# A nanobody against a halobacterial output domain

The target is a halobacterial output domain-containing protein from Halobacteria: MVISSEPAVDPADLLERAYDDAIVYGDIDGETVLHEGPVRILANGWVELPTDRLLSPDAVHHIDTQ

The starting nanobody, numbered sequentially rather than by antibody convention, is: QLQLVESGGGLVQPGGSLRLSCEASGFTVSTSLMGWYRQAPGKQRELVAFIDSDGNTLYADSVKGRFTISRDNAKNTVYLQMNSLRPEDTAIYYCAKLEIVATSHRIIFYHYWGKGTPVTVSS

A model of the two together, with the target as the first chain:
Amino acid sequence: MVISSEPAVDPADLLERAYDDAIVYGDIDGETVLHEGPVRILANGWVELPTDRLLSPDAVHHIDTQ
Amino acid sequence: QLQLVESGGGLVQPGGSLRLSCEASGFTVSTSLMGWYRQAPGKQRELVAFIDSDGNTLYADSVKGRFTISRDNAKNTVYLQMNSLRPEDTAIYYCAKLEIVATSHRIIFYHYWGKGTPVTVSS
């Protein structure tokens, strides 16, 4: 397994953090786009959208942050 | 080393009850995102119940009012109390930990799965 050369992300830095240009995907193939734009990942793993809508961690497969 | 061990499955009559247990090691249940999932033959694995680190819960519509997820932090164990069981609840039940990790420019929601415990609801 090739590990990325970028620094490891502290788990605390993943949570309670806002991301400006995110794409939220519901599946591995990226065919289900749940949201594009700002998001915040809460300490309990829920994904907060700009209108205070929450996505369950179970609904999210991955989030691209740029 | 992260491990999840389910137990408590078996054969039960319709209307009966079972309590599933998921004993965790290698991580702390009380600060984790935990869930119960099930997979019936020929179907995809589906969420049954979920509990976040704050104790908030989420249930599939098909089990609301009948199933309860809970945890015992002293035993590092998650439970699924299943009441009023129906034949359609027949499945292999899996405990899972949801882990959120970052790589490069991607945040990924990984499930770590147990081996599963079979539940059969049949008269």

Nothing here is measured at the bench; all structures and effects on binding are computed predictions.

## CDR3 and the target's C-terminal end

The first variant is His105Asn/Tyr110Thr. In CDR3, His105 hydrogen-bonds through its backbone to target Thr65 and rests against Gln66, while Tyr110 has no steady partner. When the pair is modeled, the complex is stabilized, and this becomes the reference, the design to beat. Asn105 keeps the backbone bonds but leaves Gln66, and binder His111 gains a hydrogen bond to target Asp58. The benefit may be indirect, and neither swap can claim it alone.

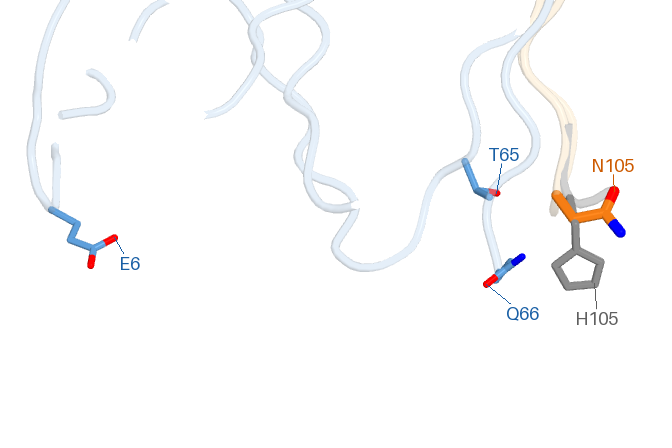
His105Asn, with the old side chain gray, the new one orange, and target Glu6, Thr65 and Gln66 blue. These views use one predicted model apiece and draw its polar contacts as dashes; a bond that most other predictions lack is treated as absent in the text.

Asn56Pro/Leu98Val/Ile100Leu/Ser104Asp changes residues that respectively graze target Asn44, lie on Pro57, lie on Gly45 and graze Thr65. Predicted affinity is greatly reduced. No reliable pose emerges, so the contacts cannot identify a culprit.

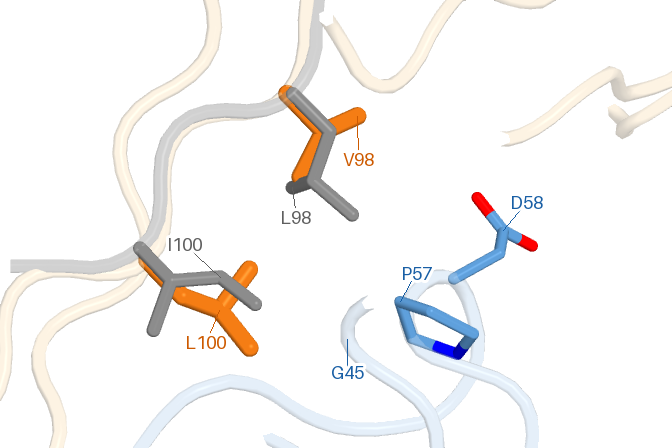
Ile100Leu and Leu98Val, overlaid on the reference pose by target Gly45, Pro57 and Asp58.

Asp54His/Ser104Leu alters two residues that only brush target Asn44 and Thr65. For binding, it is predicted to be severely detrimental. The nanobody's placement becomes uncertain, which such marginal contacts do not explain.

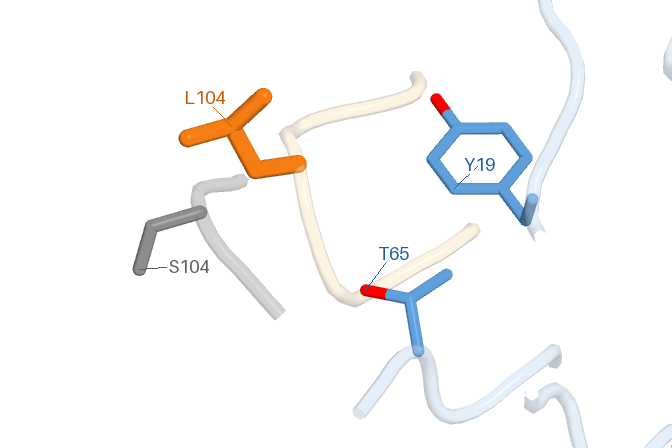
Ser104Leu, overlaid on the reference pose by target Tyr19 and Thr65.

In Phe50Ile/Leu98Thr/Ile100Val/Ile107Val, the first two positions cover target Pro57, Ile100 meets Gly45, and Ile107 lies against Tyr19 and Ile41 while pairing backbones with Ile63. The set is a major computed setback, with no dependable pose. Every side chain shrinks, so lost hydrophobic packing is a plausible cause.

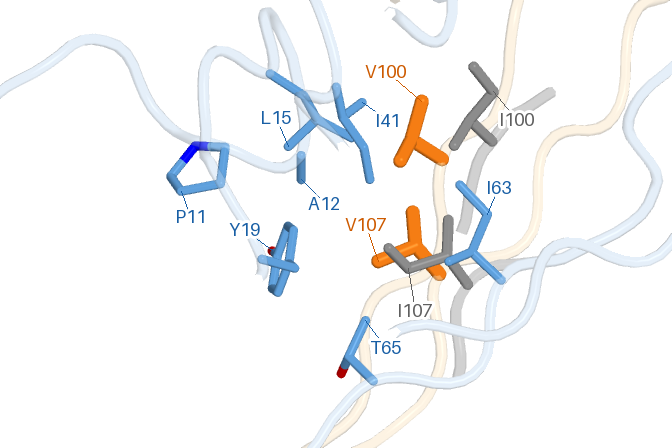
Ile107Val and Ile100Val near target Leu15, Tyr19, Ile41 and Ile63.

Leu33Glu/Asn105Ser replaces the CDR1 leucine on target Asn44 and the asparagine whose backbone holds Thr65. Binding is expected to be far weaker. No convincing complex forms; serine could make the same backbone bonds, so I suspect the charge at 33.

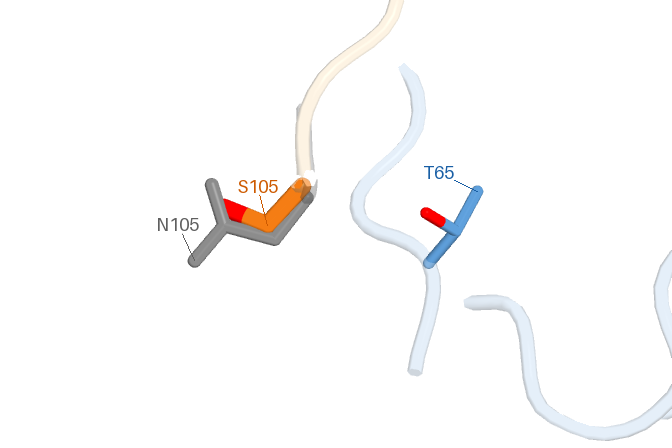
Asn105Ser beside target Thr65.

## Around target Gly45 and Pro57

Next comes Phe50Tyr/Leu58Ile/Ser104Pro/Phe109Tyr. In CDR2, Phe50 sits on target Pro57 and Leu58 on Trp46. Binder Ser104 skims Thr65, and Phe109 nestles among target Val47, Pro57, Val60, His61 and Ile63, pairing backbones with His61. The modeled complex is stabilized, and all four swaps carry forward.

Tyr50 and Tyr109 now hydrogen-bond to the target backbone at Asn44 and Gly45 respectively, while Ile58 and Pro104 keep their predecessors' partners. The pose shifts: framework Leu47 moves from target Asp58 to Trp46, and binder Asp52 and His111 lose their hydrogen bonds to Asn44 and Asp58. Adding hydroxyls while retaining aromatic packing may outweigh those losses, though no swap is isolated.

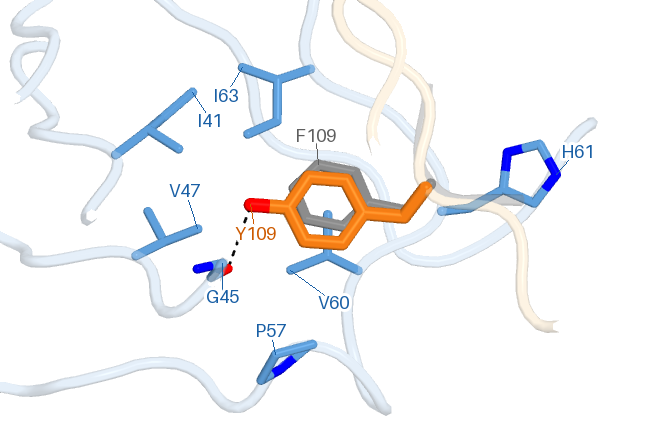
Phe109Tyr among target Gly45, Val47, Pro57, Val60 and His61.

Asp54Gly/Tyr109Phe removes a side chain with no steady contact and the hydroxyl bonded to target Gly45. Predicted affinity is essentially unchanged, and the reference stays. Phe109 recovers its earlier packing and binder His111 leans on Asp58, so the hydroxyl looks dispensable, perhaps because packing compensates.

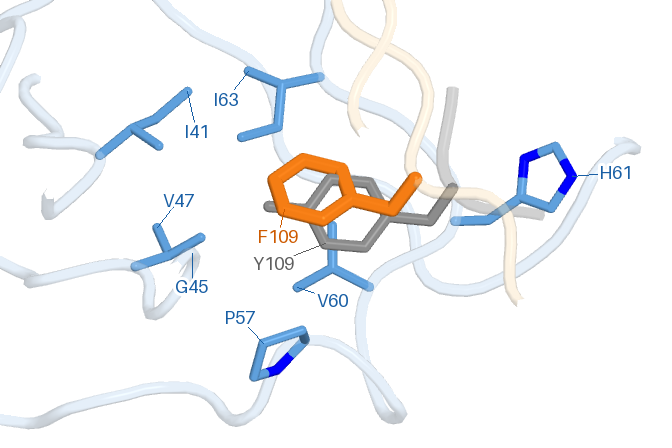
Tyr109Phe among target Gly45, Val47, Pro57 and Ile63.

Thr31Tyr/His111Met changes a CDR1 residue with no regular partner and a histidine just touching target Pro57 and Asp58. The pair is predicted to benefit binding and becomes the reference. Met111 and binder Trp113 now lie against Asp58, and Tyr50 reaches target Trp46, although Asp52 loses its packing on Asn44. Tyr31 remains unengaged, making the flexible methionine the likelier, though unproven, contributor.

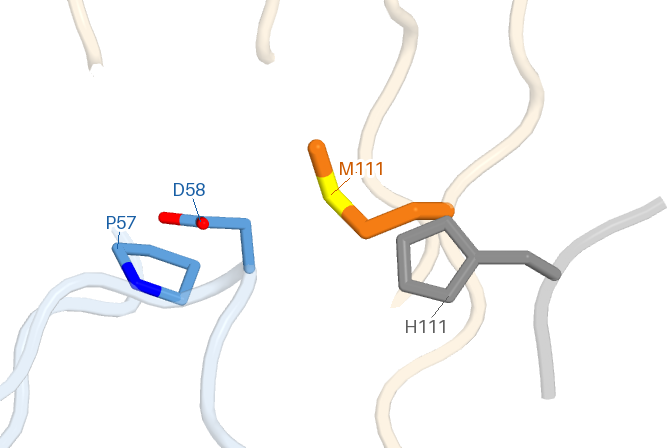
His111Met beside target Pro57 and Asp58.

Tyr50Phe/Tyr109Trp replaces the tyrosines bonded to the backbone of target Asn44 and Gly45. It is a large predicted setback. Trp109 keeps the hydrogen bonds and reaches target Ile41, but Phe50 is left merely grazing Asn44. The missing hydroxyl at 50, the bulkier ring at 109, or both could be responsible.

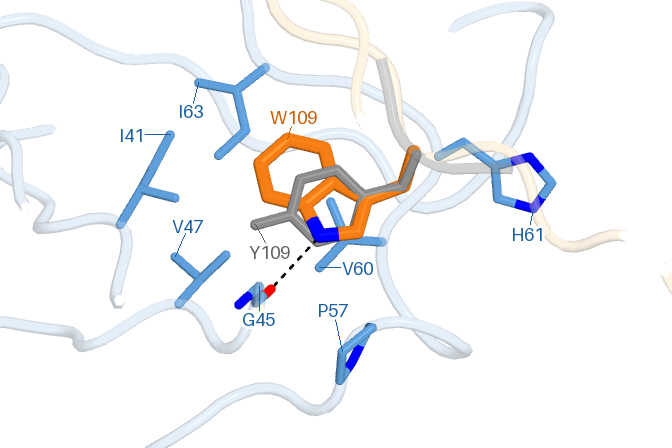
Tyr109Trp among target Ile41, Gly45, Val47 and Pro57.

## The patch around target Leu14

In Tyr31Phe/Ser53Arg/Pro104Gln, Tyr31 has no steady contact, Ser53 brushes target Ala12, and Pro104's backbone bonds to Thr65. Binding is expected to be little different, so the reference holds. The pose shifts, Arg53 only grazes target Ala43, Gln104 lets go of Thr65, and binder Trp113 leaves Asp58. These positions seem peripheral.

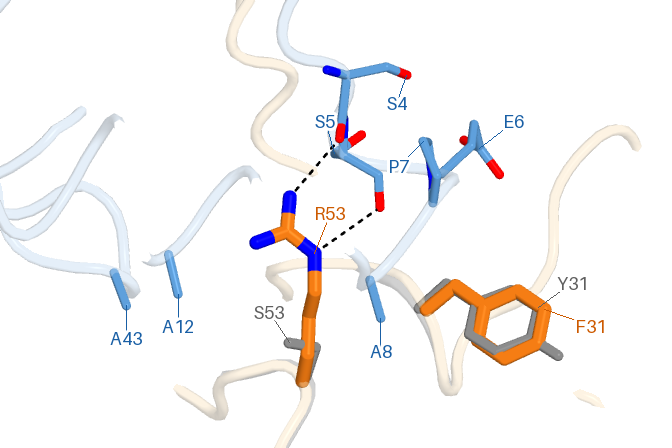
Ser53Arg and Tyr31Phe, with target Ser4 through Ala8, Ala12 and Ala43.

Val101Thr/Ala102Pro/Ile108Asp lies wholly in CDR3, where Val101 is unengaged, Ala102 touches target Leu14, and Ile108 skims His61 and His62. In the model the complex is stabilized, giving a new reference. Pro102 spreads across target Pro11, Leu14 and Leu15, and binder Ile100 gains Leu15 and Gly45; Thr101 and Asp108 add no contacts. Binder Arg106 loses its salt bridge to Asp64, and Trp113 its contact with Asp58. Proline plausibly suits this hydrophobic patch and stiffens the loop, but its companions may contribute.

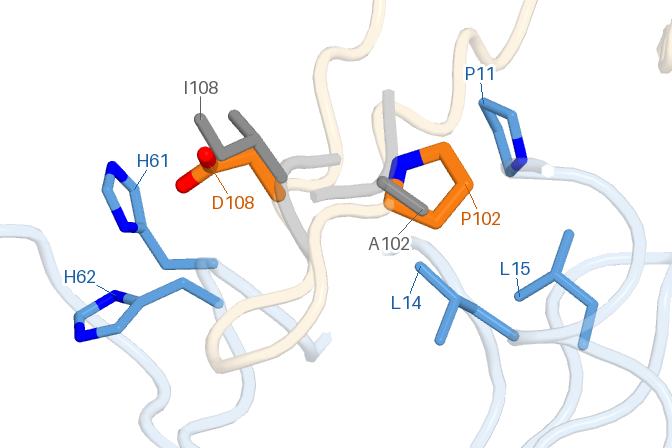
Ala102Pro and Ile108Asp near target Pro11, Leu14, Leu15, His61 and His62, with the old binder overlaid on the new pose.

## The Asn44 loop and the hydrophobic face

Tyr50Leu/Ile107Trp/Asp108His/Tyr109Trp replaces both backbone-bonding tyrosines, the aspartate skimming target His61 and His62, and the isoleucine set against Leu15, Tyr19, Ile41 and Thr65. Computed affinity falls sharply. There is no trustworthy pose to inspect, but two tryptophans may overcrowd this face just as position 50 loses its ring.

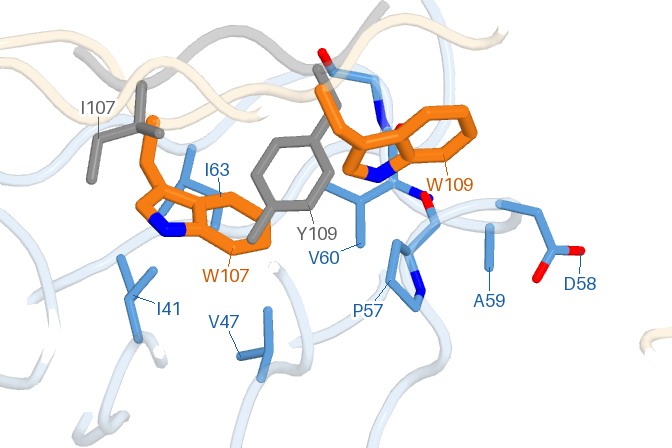
Tyr109Trp and Ile107Trp, overlaid on the reference pose by target Ile41, Val47, Pro57 and Ile63.

With Tyr50Gly/Asp52Glu, the outgoing tyrosine bonds to target Asn44 and covers Trp46 and Pro57, while Asp52 hardly reaches Asn44. The pair is predicted to be strongly detrimental. The longer Glu52 hydrogen-bonds to Asn44, but Gly50 has no steady contact and binder Ile58 loses Trp46. A new polar contact apparently cannot replace the ring.

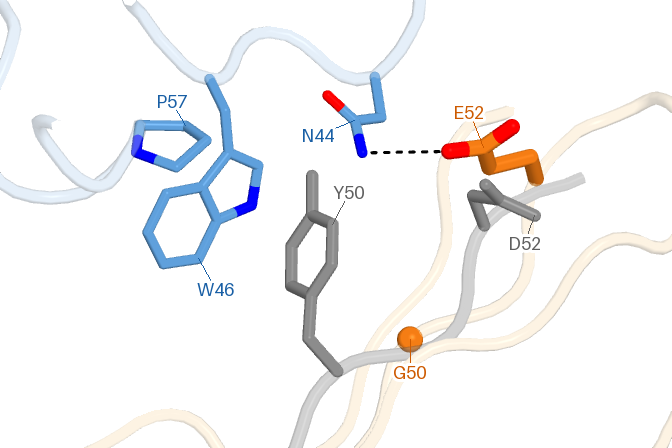
Tyr50Gly and Asp52Glu beside target Asn44, Trp46 and Pro57.

Leu33Ile/Ile107Phe changes the leucine on target Asn44 and the isoleucine among Leu15, Tyr19 and Ile41. It is a modeled setback for binding. Both positions keep their partners and Phe107 adds Leu14, yet binder Ile100 loses Leu15 and Met111 loses Asp58. The larger ring may gain its contact at the expense of packing elsewhere.

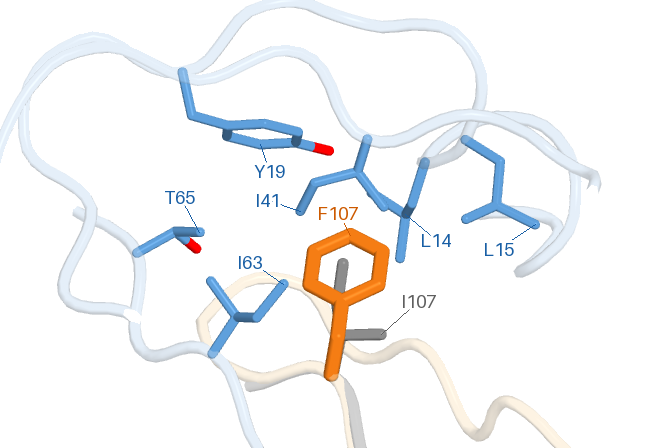
Ile107Phe among target Leu14, Leu15, Tyr19 and Ile41.

Leu33Thr/Leu98Met replaces the leucines resting on target Asn44 and Pro57. The prediction is for much weaker binding. Met98 still meets Pro57, but binder Tyr50 no longer does, and Thr33 disengages. Threonine may be too short, and methionine may disturb the fit around Pro57.

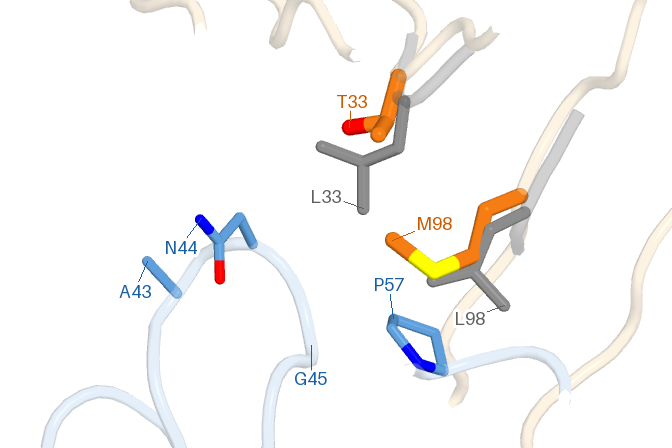
Leu98Met and Leu33Thr near target Ala43, Asn44, Gly45 and Pro57.

Asp52Asn/Leu98Ile neutralizes a residue grazing target Asn44 and moves the branch point of the leucine on Pro57. When modeled, the complex is strongly destabilized. Both contacts persist and only binder Ile107's packing on Leu15 disappears, which hardly explains so large a drop.

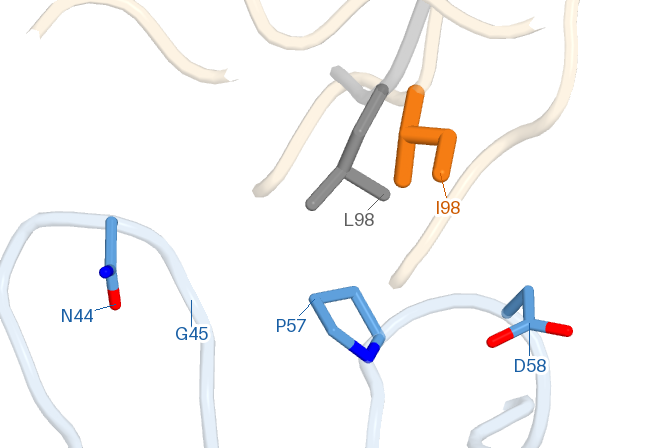
Leu98Ile near target Asn44, Gly45, Pro57 and Asp58.

Tyr50Phe/Pro102Glu removes the hydroxyl bonded to target Asn44 and the proline covering Pro11, Leu14 and Leu15. Predicted affinity is reduced. Phe50 retains only Trp46, while Glu102 forms a salt bridge with target Arg17 and a hydrogen bond to Tyr19. Binder Ile100 loses its packing, and Pro104 its bond to Thr65. The new polar pairings apparently fail to repay the combined losses.

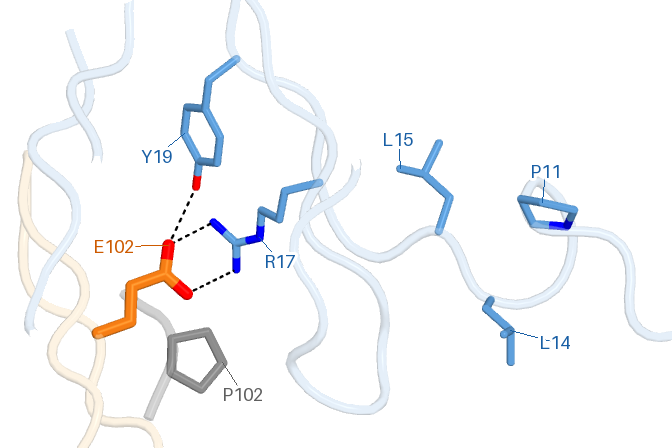
Pro102Glu with target Pro11, Leu14, Leu15, Arg17 and Tyr19.

Leu33Thr/Arg106His/Ile107His/Asp108Thr changes, in order, the contacts with target Asn44, His62 and the hydrophobic site at Tyr19, plus a light touch on His61 and His62. It is computed to be highly detrimental, leaving no credible pose. A polar imidazole at 107 is one suspect, and Thr33 another.

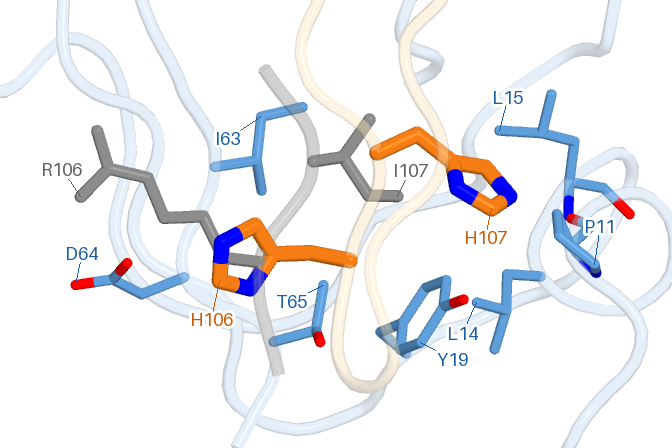
Ile107His and Arg106His, overlaid on the reference pose by target Leu15, Tyr19, Ile63 and Asp64.

## The whole interface

The best design is the reference established by Val101Thr/Ala102Pro/Ile108Asp, which also carries His105Asn/Tyr110Thr, Phe50Tyr/Leu58Ile/Ser104Pro/Phe109Tyr and Thr31Tyr/His111Met. Its interface is confidently modeled, and it is predicted to bind far better than the start.

Its sequence is: QLQLVESGGGLVQPGGSLRLSCEASGFTVSYSLMGWYRQAPGKQRELVAYIDSDGNTIYADSVKGRFTISRDNAKNTVYLQMNSLRPEDTAIYYCAKLEITPTPNRIDYTMYWGKGTPVTVSS

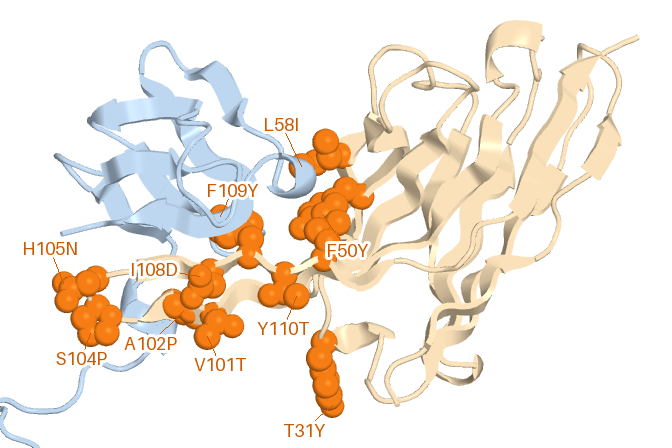
The final complex, with the target pale blue, the binder pale orange, and side chains that differ from the start as orange spheres.

The predictions favor a CDR3 that pairs its backbone at 105, 107 and 109 with target Thr65, Ile63 and His61, and fits nonpolar side chains alongside. That means isoleucine at 107, tyrosine or phenylalanine at 109, and Pro102 with Ile100 over the target's Leu14 and Leu15 patch. Around target Asn44, Trp46 and Pro57, they favor the ring and hydroxyl of binder Tyr50, supported by aliphatic Leu33, Ile58 and Leu98, with Met111 against target Asp58.

They disfavor larger rings at 107 or 109 and trading hydrophobic packing for polar contacts. Every variant replacing binder Leu33, Tyr50, Leu98 or Ile107 is predicted to bind worse, even with conservative swaps. Those swaps never come alone, so individual blame is uncertain, but these are the residues I would keep.